Q: The target is a FeoA domain protein with this sequence: MHKEAALSSLSEGGKGSIKSISADGPMRDRLRSLGLIEGCTVECLHKGPSGGIAAYLICGAVIAIRREDADKIIAEICDESQISP

The starting binder is a nanobody with this sequence: QVQLVESGGGLVQPGGRLRLSCAASGFIRGISLWQWYRQSPGTERELVAAISVRDGSTDYGDSVKGRFTISRDNAKTTVYLEMNSLKPEDTATYYCSALTPRGVYWGRGTQVTVSS

Modelled complex:
């Protein structure tokens, strides 16, 4: 069973896949041109000091995304991806 | 082998300013995120600021927000940290890092000392 949550909710090391983008048309197109397409795998690599920006591995590319934008991206998060280290 | 090199550290009085720079010694492709860390002897390393290469978005730790400004120059593959209103508590070795698909590059650090 998987949870749907904003991409911004992934902790460092958290994994999932892109489910949908709730941004408006121009923003959605911009995000898709960066490789943020439905079905792409995603992993949170590093978060900034307050979580206002984070870098993600998305289908093989590393992309830094503002929290405001990541809030608009819905990911399917696998509970197993949260197994403790 | 590419290294990051920090510069601009030194001794400054409380309330003073410094501007740190960090540049790559060669080609680094795919930098997505620059970060500045600092560490005082006997303490854990603290992440103080981050900036996105793509769009210039920034994030700051509470201890430095409003006093420090991170910026970058993509053409020069360089990140900066402008430090204002410096306090004795800001005394530390400052390190830059760059995140790429191949991993994280680190600098060797530059000393900042805030003292009368």
């Amino acid at each position: 069973m998987h949870k749907e949550a904003a991409l911004s909710s992934l902790s460092e090391g958290g994994k999932g896949s892109i489910k949908s983008i709730s941004a408006d048309g121009p923003m959605r197109d911009r995000l898709r041109s960066l490789g943020l397409i439905e079905g792409c795998t995603v992993e949170c690599l590093h978060k900034g000091p307050s979580g206002g920006i984070a870098a993600y591995l998305i289908c093989g590319a590393v992309i830094a995304i503002r929290r405001e934008d990541a809030d608009k991206i819905i990911a399917e998060i696998c509970d197993e991806s949260q197994i403790s280290p | 082998q590419v290294q990051l090199v920090e510069s601009g550290g030194g001794l400054v009085q409380p309330g003073g300013r410094l501007r740190l720079s960090c540049a790559a010694s060669g080609f680094i492709r795919g930098i997505s995120l620059w970060q500045w860390y600092r560490q005082s002897p006997g303490t854990e390393r603290e992440l103080v600021a981050a900036i996105s290469v793509r769009d210039g978005s920034t994030d700051y730790g509470d201890s430095v927000k409003g006093r420090f400004t991170i910026s970058r120059d993509n053409a020069k593959t360089t990140v900066y940290l402008e430090m204002n209103s410096l306090k004795p508590e800001d005394t530390a070795t400052y390190y830059c890092s760059a995140l790429t698909p191949r991993g994280v590059y680190w600098g060797r650090g530059t000393q900042v000392t805030v003292s009368s």

Where do they meet?

A: The site centers on target strands carrying H46, I53 and V62 to R66, and the target loop from G48 to G52. All structures and binding effects here are computed, not measured. Numbering is sequential along each chain rather than by antibody convention.

In the binder's CDR1, S32 lies against target V62 and L33 against target I53. In CDR2, R54 touches target L34 and hydrogen-bonds to the backbone of target A64, while D59 hydrogen-bonds to the backbone of target S50, G51 and G52. Framework L47 rests on that same loop, and L99 and P101 in CDR3 meet target V62.

Q: What does S57A/L99H do to the binder?

A: Predicted affinity is far lower. S57 in CDR2 originally touches target R66, and L99 meets target H46 and V62, but this design cannot be placed reliably. A polar histidine may suit leucine's spot poorly, though this pair alone cannot show that. The start remains the parent sequence, the best so far, on which changes are made.

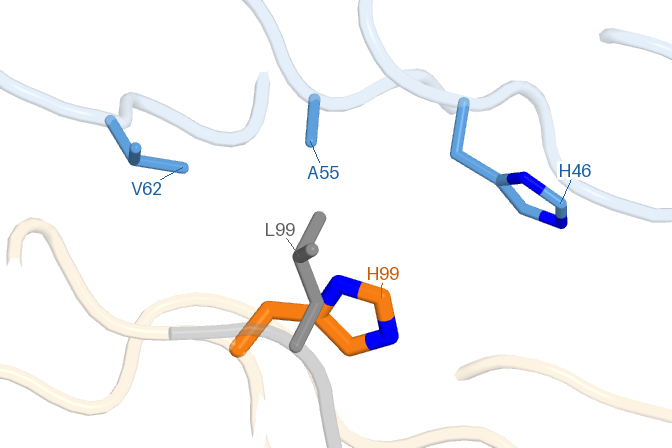
L99H is shown near target H46, A55 and V62, with the old side chain gray, the new one orange and target residues blue. These views use one predicted model apiece and draw its polar contacts as dashes; the description keeps to bonds found in a majority of the models.

Q: What about S57A/V104T?

A: Predicted affinity increases, and this becomes the parent sequence. A57 still touches target R66, and position 104 in CDR3 only grazes target H46 either way. Elsewhere, binder A50 gains contact with target I53, and binder D55 forms a salt bridge with target R66, which may explain the gain. Neither change earns sole credit, but L99H now looks the likelier cause of the previous drop.

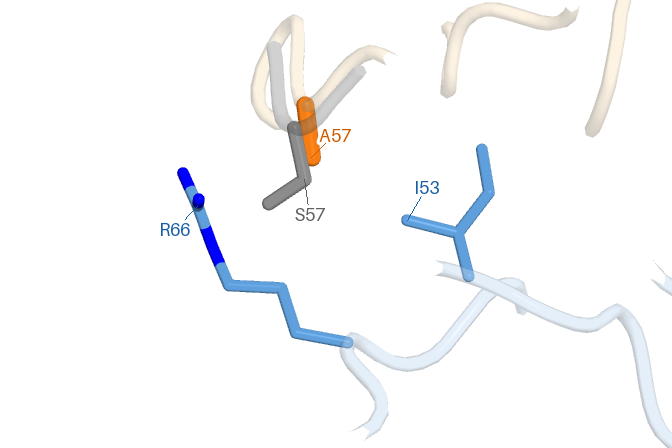
S57A is shown beside target I53 and R66.

Q: How does I28T/S32L/L33I, all in CDR1, fare?

A: It is computed to be favorable, and all three changes carry forward. Position 28 has no lasting contact before or after. L32 keeps serine's contact with target V62, and I33 reaches target A64 as well as I53. Binder Q35 gains a hydrogen bond to target H46 and A57 meets target I53, although R54 lets go of target L34 and A64. Better coverage of a nonpolar patch plausibly outweighs the losses.

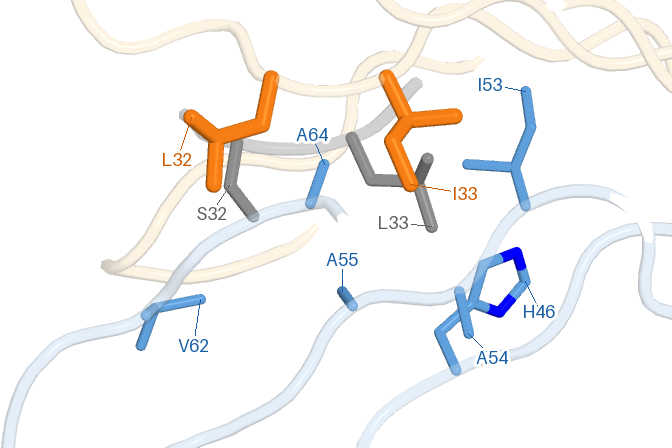
L33I and S32L appear with target residues including I53, V62 and A64.

Q: And A57F/L99I?

A: Predicted affinity decreases, so the parent sequence stays. F57 keeps target R66 but trades target I53 for G52, while I99 keeps target H46 and loses the parent's contact with target A55. The binder's D55 salt bridge also disappears. The large ring may crowd that area, but its effect is not separated from that of L99I.

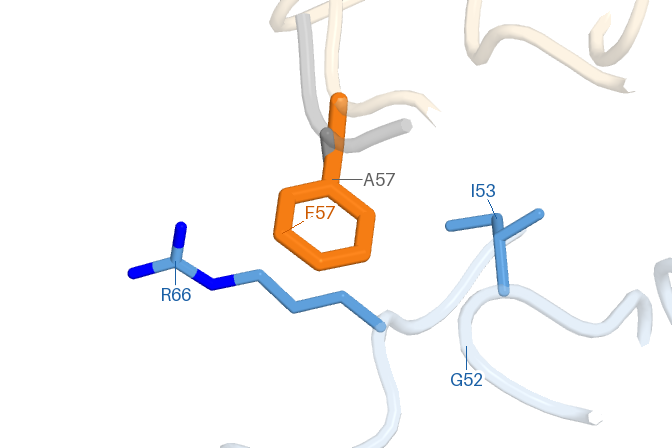
A57F is drawn with target G52, I53 and R66.

Q: What happens with I33K/D55K/D59Q?

A: Predicted affinity is much lower, and the design is dropped. No dependable complex emerges, so only the old contacts offer clues. K33 would bring charge to nonpolar target I53 and A64, K55 would face the like charge of target R66, and Q59 would alter the hydrogen bonding to the target loop. Any could contribute.

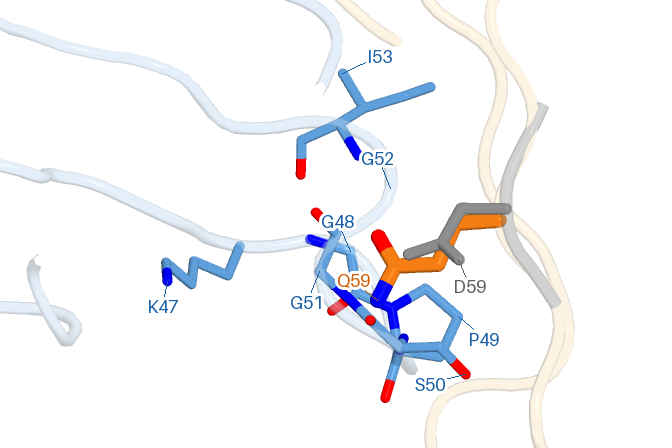
D59Q is laid onto the earlier design's pose beside target K47 to I53.

Q: What does S52L do?

A: Predicted affinity is higher, making this the new parent sequence. Serine at this CDR2 position only brushes target I53 and A64, whereas leucine nestles against both, plus target I65 and R66. Binder R54 regains its contact with target L34 and hydrogen bond to target A64, and L32 also reaches that alanine. The credit belongs to this single change, probably because leucine fills a largely nonpolar gap.

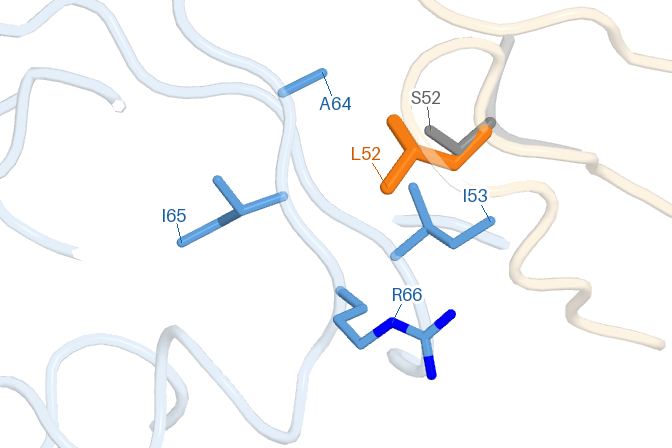
S52L is shown among target I53, A64, I65 and R66.

Q: And D59R?

A: It is computed to be strongly unfavorable and is discarded. Aspartate hydrogen-bonds to the backbone of target S50, G51 and G52, while the arginine design has no reliable binding arrangement. Backbone NH groups in a loop can cradle a small carboxylate, and a long, positive hydrogen-bond donor is unlikely to substitute.

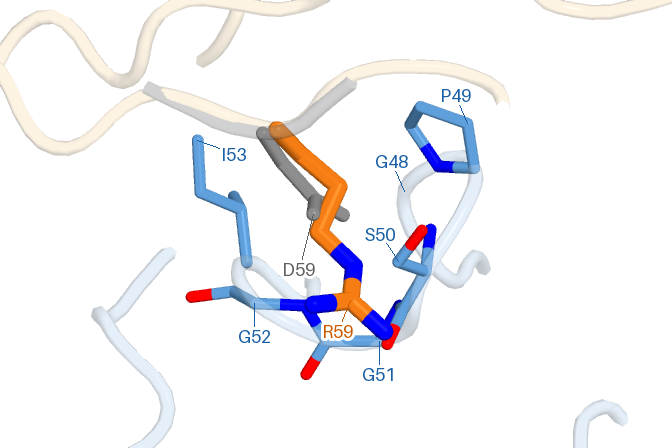
D59R is overlaid on the earlier design's pose next to target G48 to I53.

Q: What comes of I33Y/I51L/D55Y?

A: Predicted affinity decreases sharply, leaving the parent sequence in place. Y33 gains target H46 and a hydrogen bond to the backbone of target G48, but loses target A64. Position 51 in CDR2 still only skims target I53. Y55 lies against target R66 without a salt bridge, and binder L32 and R54 lose their links to target A64. The new hydrogen bonding apparently cannot repay these losses.

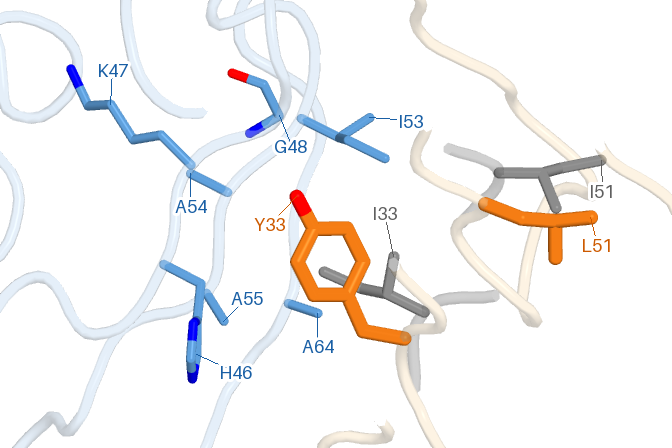
I33Y and I51L appear with target residues including H46, G48, I53 and A64.

Q: How about I33M/D55S?

A: Predicted affinity is lower, and neither change is kept. M33 retains target I53 but exchanges target A64 for H46 and A54. S55 hardly reaches target R66, removing the salt bridge. Binder R54 also leaves target L34 and A64 for the positive target R30. Altered packing and poorer charge pairing could both matter.

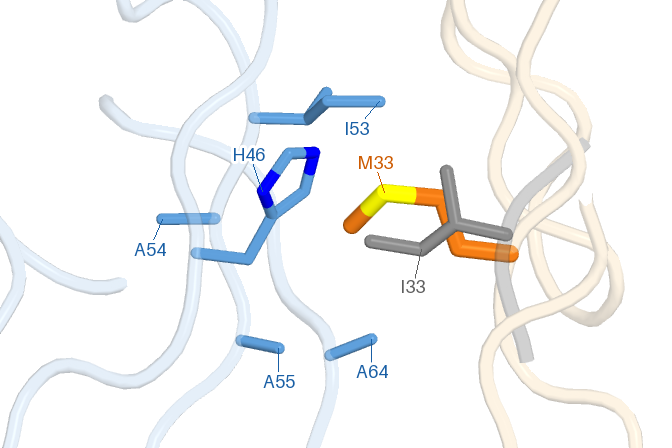
I33M is shown with target H46, I53, A54, A55 and A64.

Q: What does R29D/A57S give?

A: Predicted affinity is about the same, so the parent sequence stands. Position 29 in CDR1 makes no persistent contact with either charge, which may be why the reversal is tolerated. S57 touches target I53 and R66 more lightly than alanine, and R54 loses its hydrogen bond to target A64, without evident net cost.

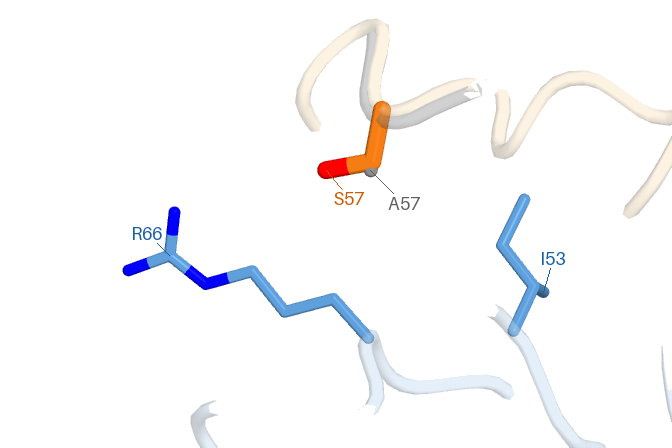
A57S is drawn beside target I53 and R66.

Q: And D55W?

A: This change is computed to be unfavorable and is left behind. Tryptophan lies against target M27 and R66 and removes a negative charge near target D69, but it gives up the salt bridge. Neighboring binder R54 also loses target L34 and A64. The charge pair and those contacts seem worth more than the added bulk.

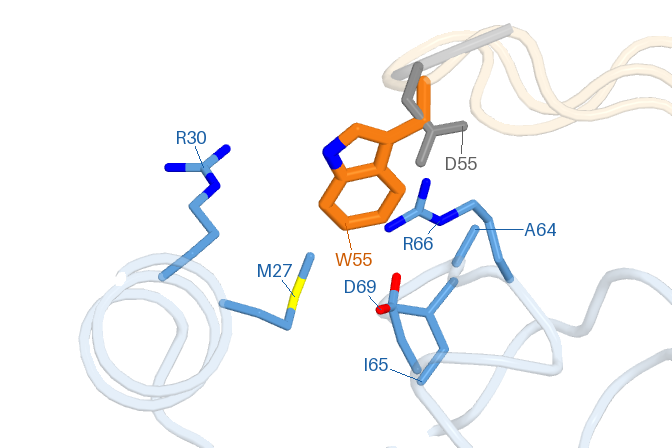
D55W appears with target residues including M27, R66 and D69.

Q: What is the result of L32F/L52P/D59N?

A: Predicted affinity is far lower, and the parent sequence is retained. The model finds no trustworthy placement. All three positions normally touch the target: phenylalanine may crowd target V62 and A64, proline may distort CDR2 and forfeit leucine's packing, and asparagine removes the charge facing the target loop. Their shares are unknown.

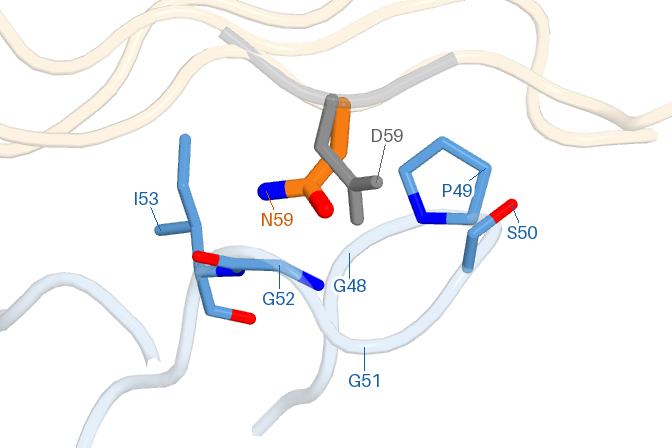
D59N is placed on the earlier design's pose alongside target G48 to I53.

Q: How does L32R/D55P/L99I do?

A: It is computed to be highly unfavorable and is set aside. The complex is too uncertain to assign new contacts. R32 would put charge beside nonpolar target V62 and A64, P55 cannot form a salt bridge with target R66, and I99 reshapes the side chain facing target H46 and A55. No single cause is isolated.

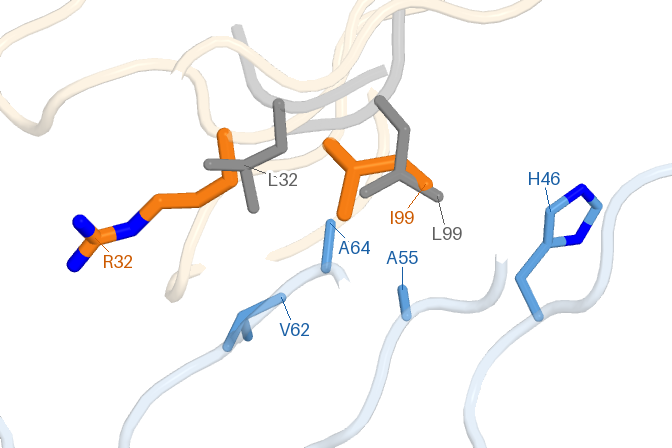
L99I and L32R are shown with target H46, A55, V62 and A64.

Q: What about W34M?

A: Predicted affinity is essentially unchanged, and the parent sequence keeps tryptophan. Neither side chain at this CDR1 position contacts the target consistently, which fits the outcome. Binder L32 loses target A64, apparently with little consequence.

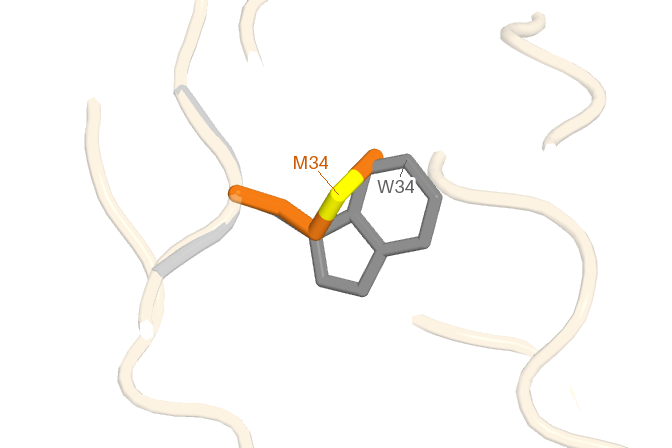
W34M is shown with no target residue near enough to draw.

Q: And I51R/A57V/D59N?

A: Predicted affinity decreases greatly, so none is adopted. No convincing complex forms. R51 adds charge at a position that scarcely meets target I53, V57 adds bulk beside target I53 and R66, and N59 removes the carboxylate at the target loop. The other position 59 designs make D59N a suspect, without proving it responsible.

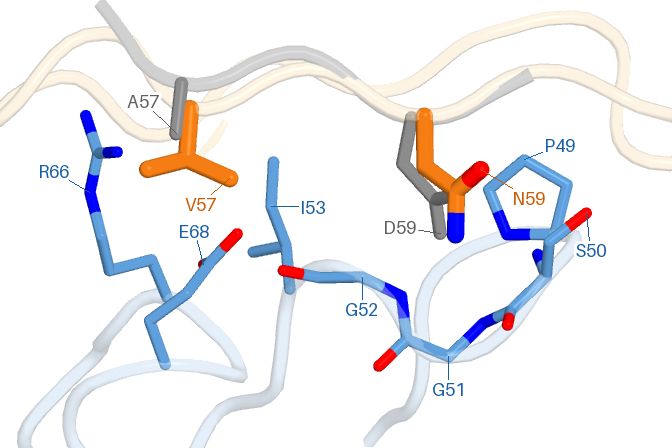
D59N and A57V are laid onto the earlier design's pose near target P49 to I53 and R66.

Q: What does A50F/D59M/P101L do?

A: Predicted affinity is much lower, and the parent sequence stays. The binder's position is unresolved. Methionine cannot reproduce aspartate's hydrogen bonds to the target loop, a plausible cause. However, F50 in CDR2 also adds a ring where alanine just grazes target P49 and I53, and L101 replaces the rigid proline against target V62.

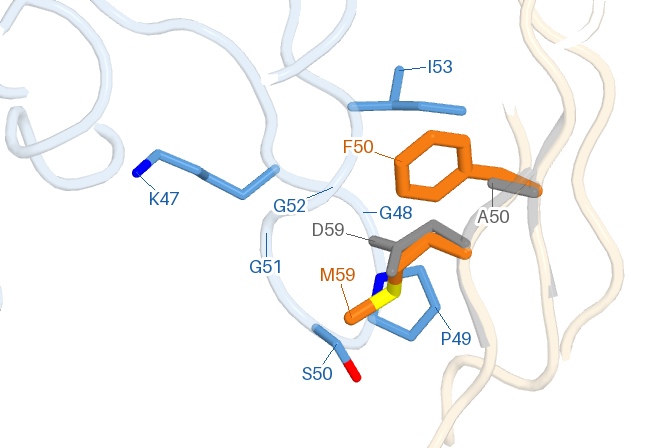
D59M and A50F are overlaid on the earlier design's pose beside target K47 to I53.

Q: And A57S by itself?

A: Predicted affinity holds about level, and alanine stays. Contact with target I53 and R66 becomes fainter, with no shifts elsewhere. Either small residue seems acceptable in this background, a reason for caution in crediting the earlier S57A/V104T gain to alanine.

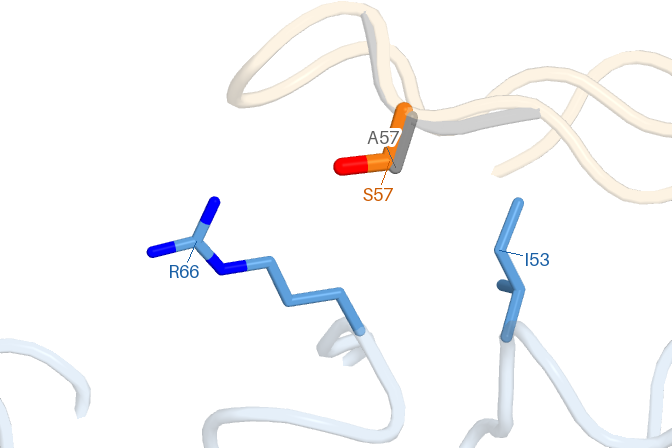
A57S is shown next to target I53 and R66.

Q: Which design is best overall?

A: The one carrying I28T/S32L/L33I/S52L/S57A/V104T. Its predicted affinity is far higher than the start's, and its interface is modelled with confidence.

Its sequence is: QVQLVESGGGLVQPGGRLRLSCAASGFTRGILIWQWYRQSPGTERELVAAILVRDGATDYGDSVKGRFTISRDNAKTTVYLEMNSLKPEDTATYYCSALTPRGTYWGRGTQVTVSS

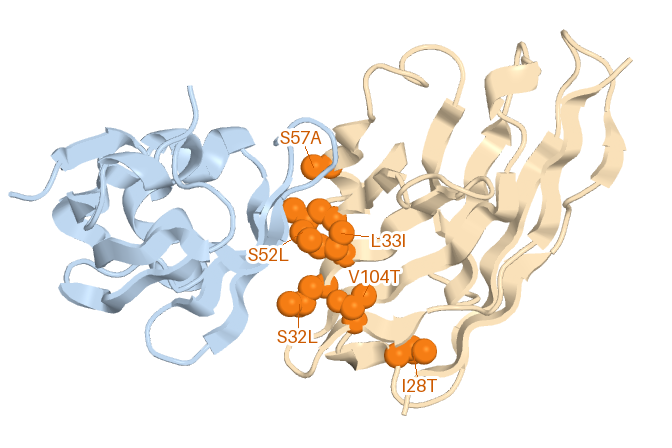
The whole final complex shows the target in pale blue and the binder in pale orange, with side chains that differ from the start as orange spheres.

Q: What does this target want from a binder?

A: The predictions favor aliphatic side chains over the target's I53, V62 and A64 patch. Binder L52 has the clearest support, while L32 and I33 are supported as part of a group. Binder L99 and P101 add nonpolar contact, and Q35 and R54 supply hydrogen bonds, though none of these four is tested alone.

They also favor two binder aspartates: D59 for the backbone of the target loop and D55 for target R66. Position 57 suits a small residue, alanine or serine, while the changes at noncontacting binder positions 29 and 34 matter little.

Above all, the predictions argue against replacing D59, since every design that does so has far lower predicted affinity. They also disfavor trading the D55 salt bridge for bulk and, on the weaker evidence of combined changes, putting charges or aromatic rings at 32 and 33, enlarging 57, or replacing L99.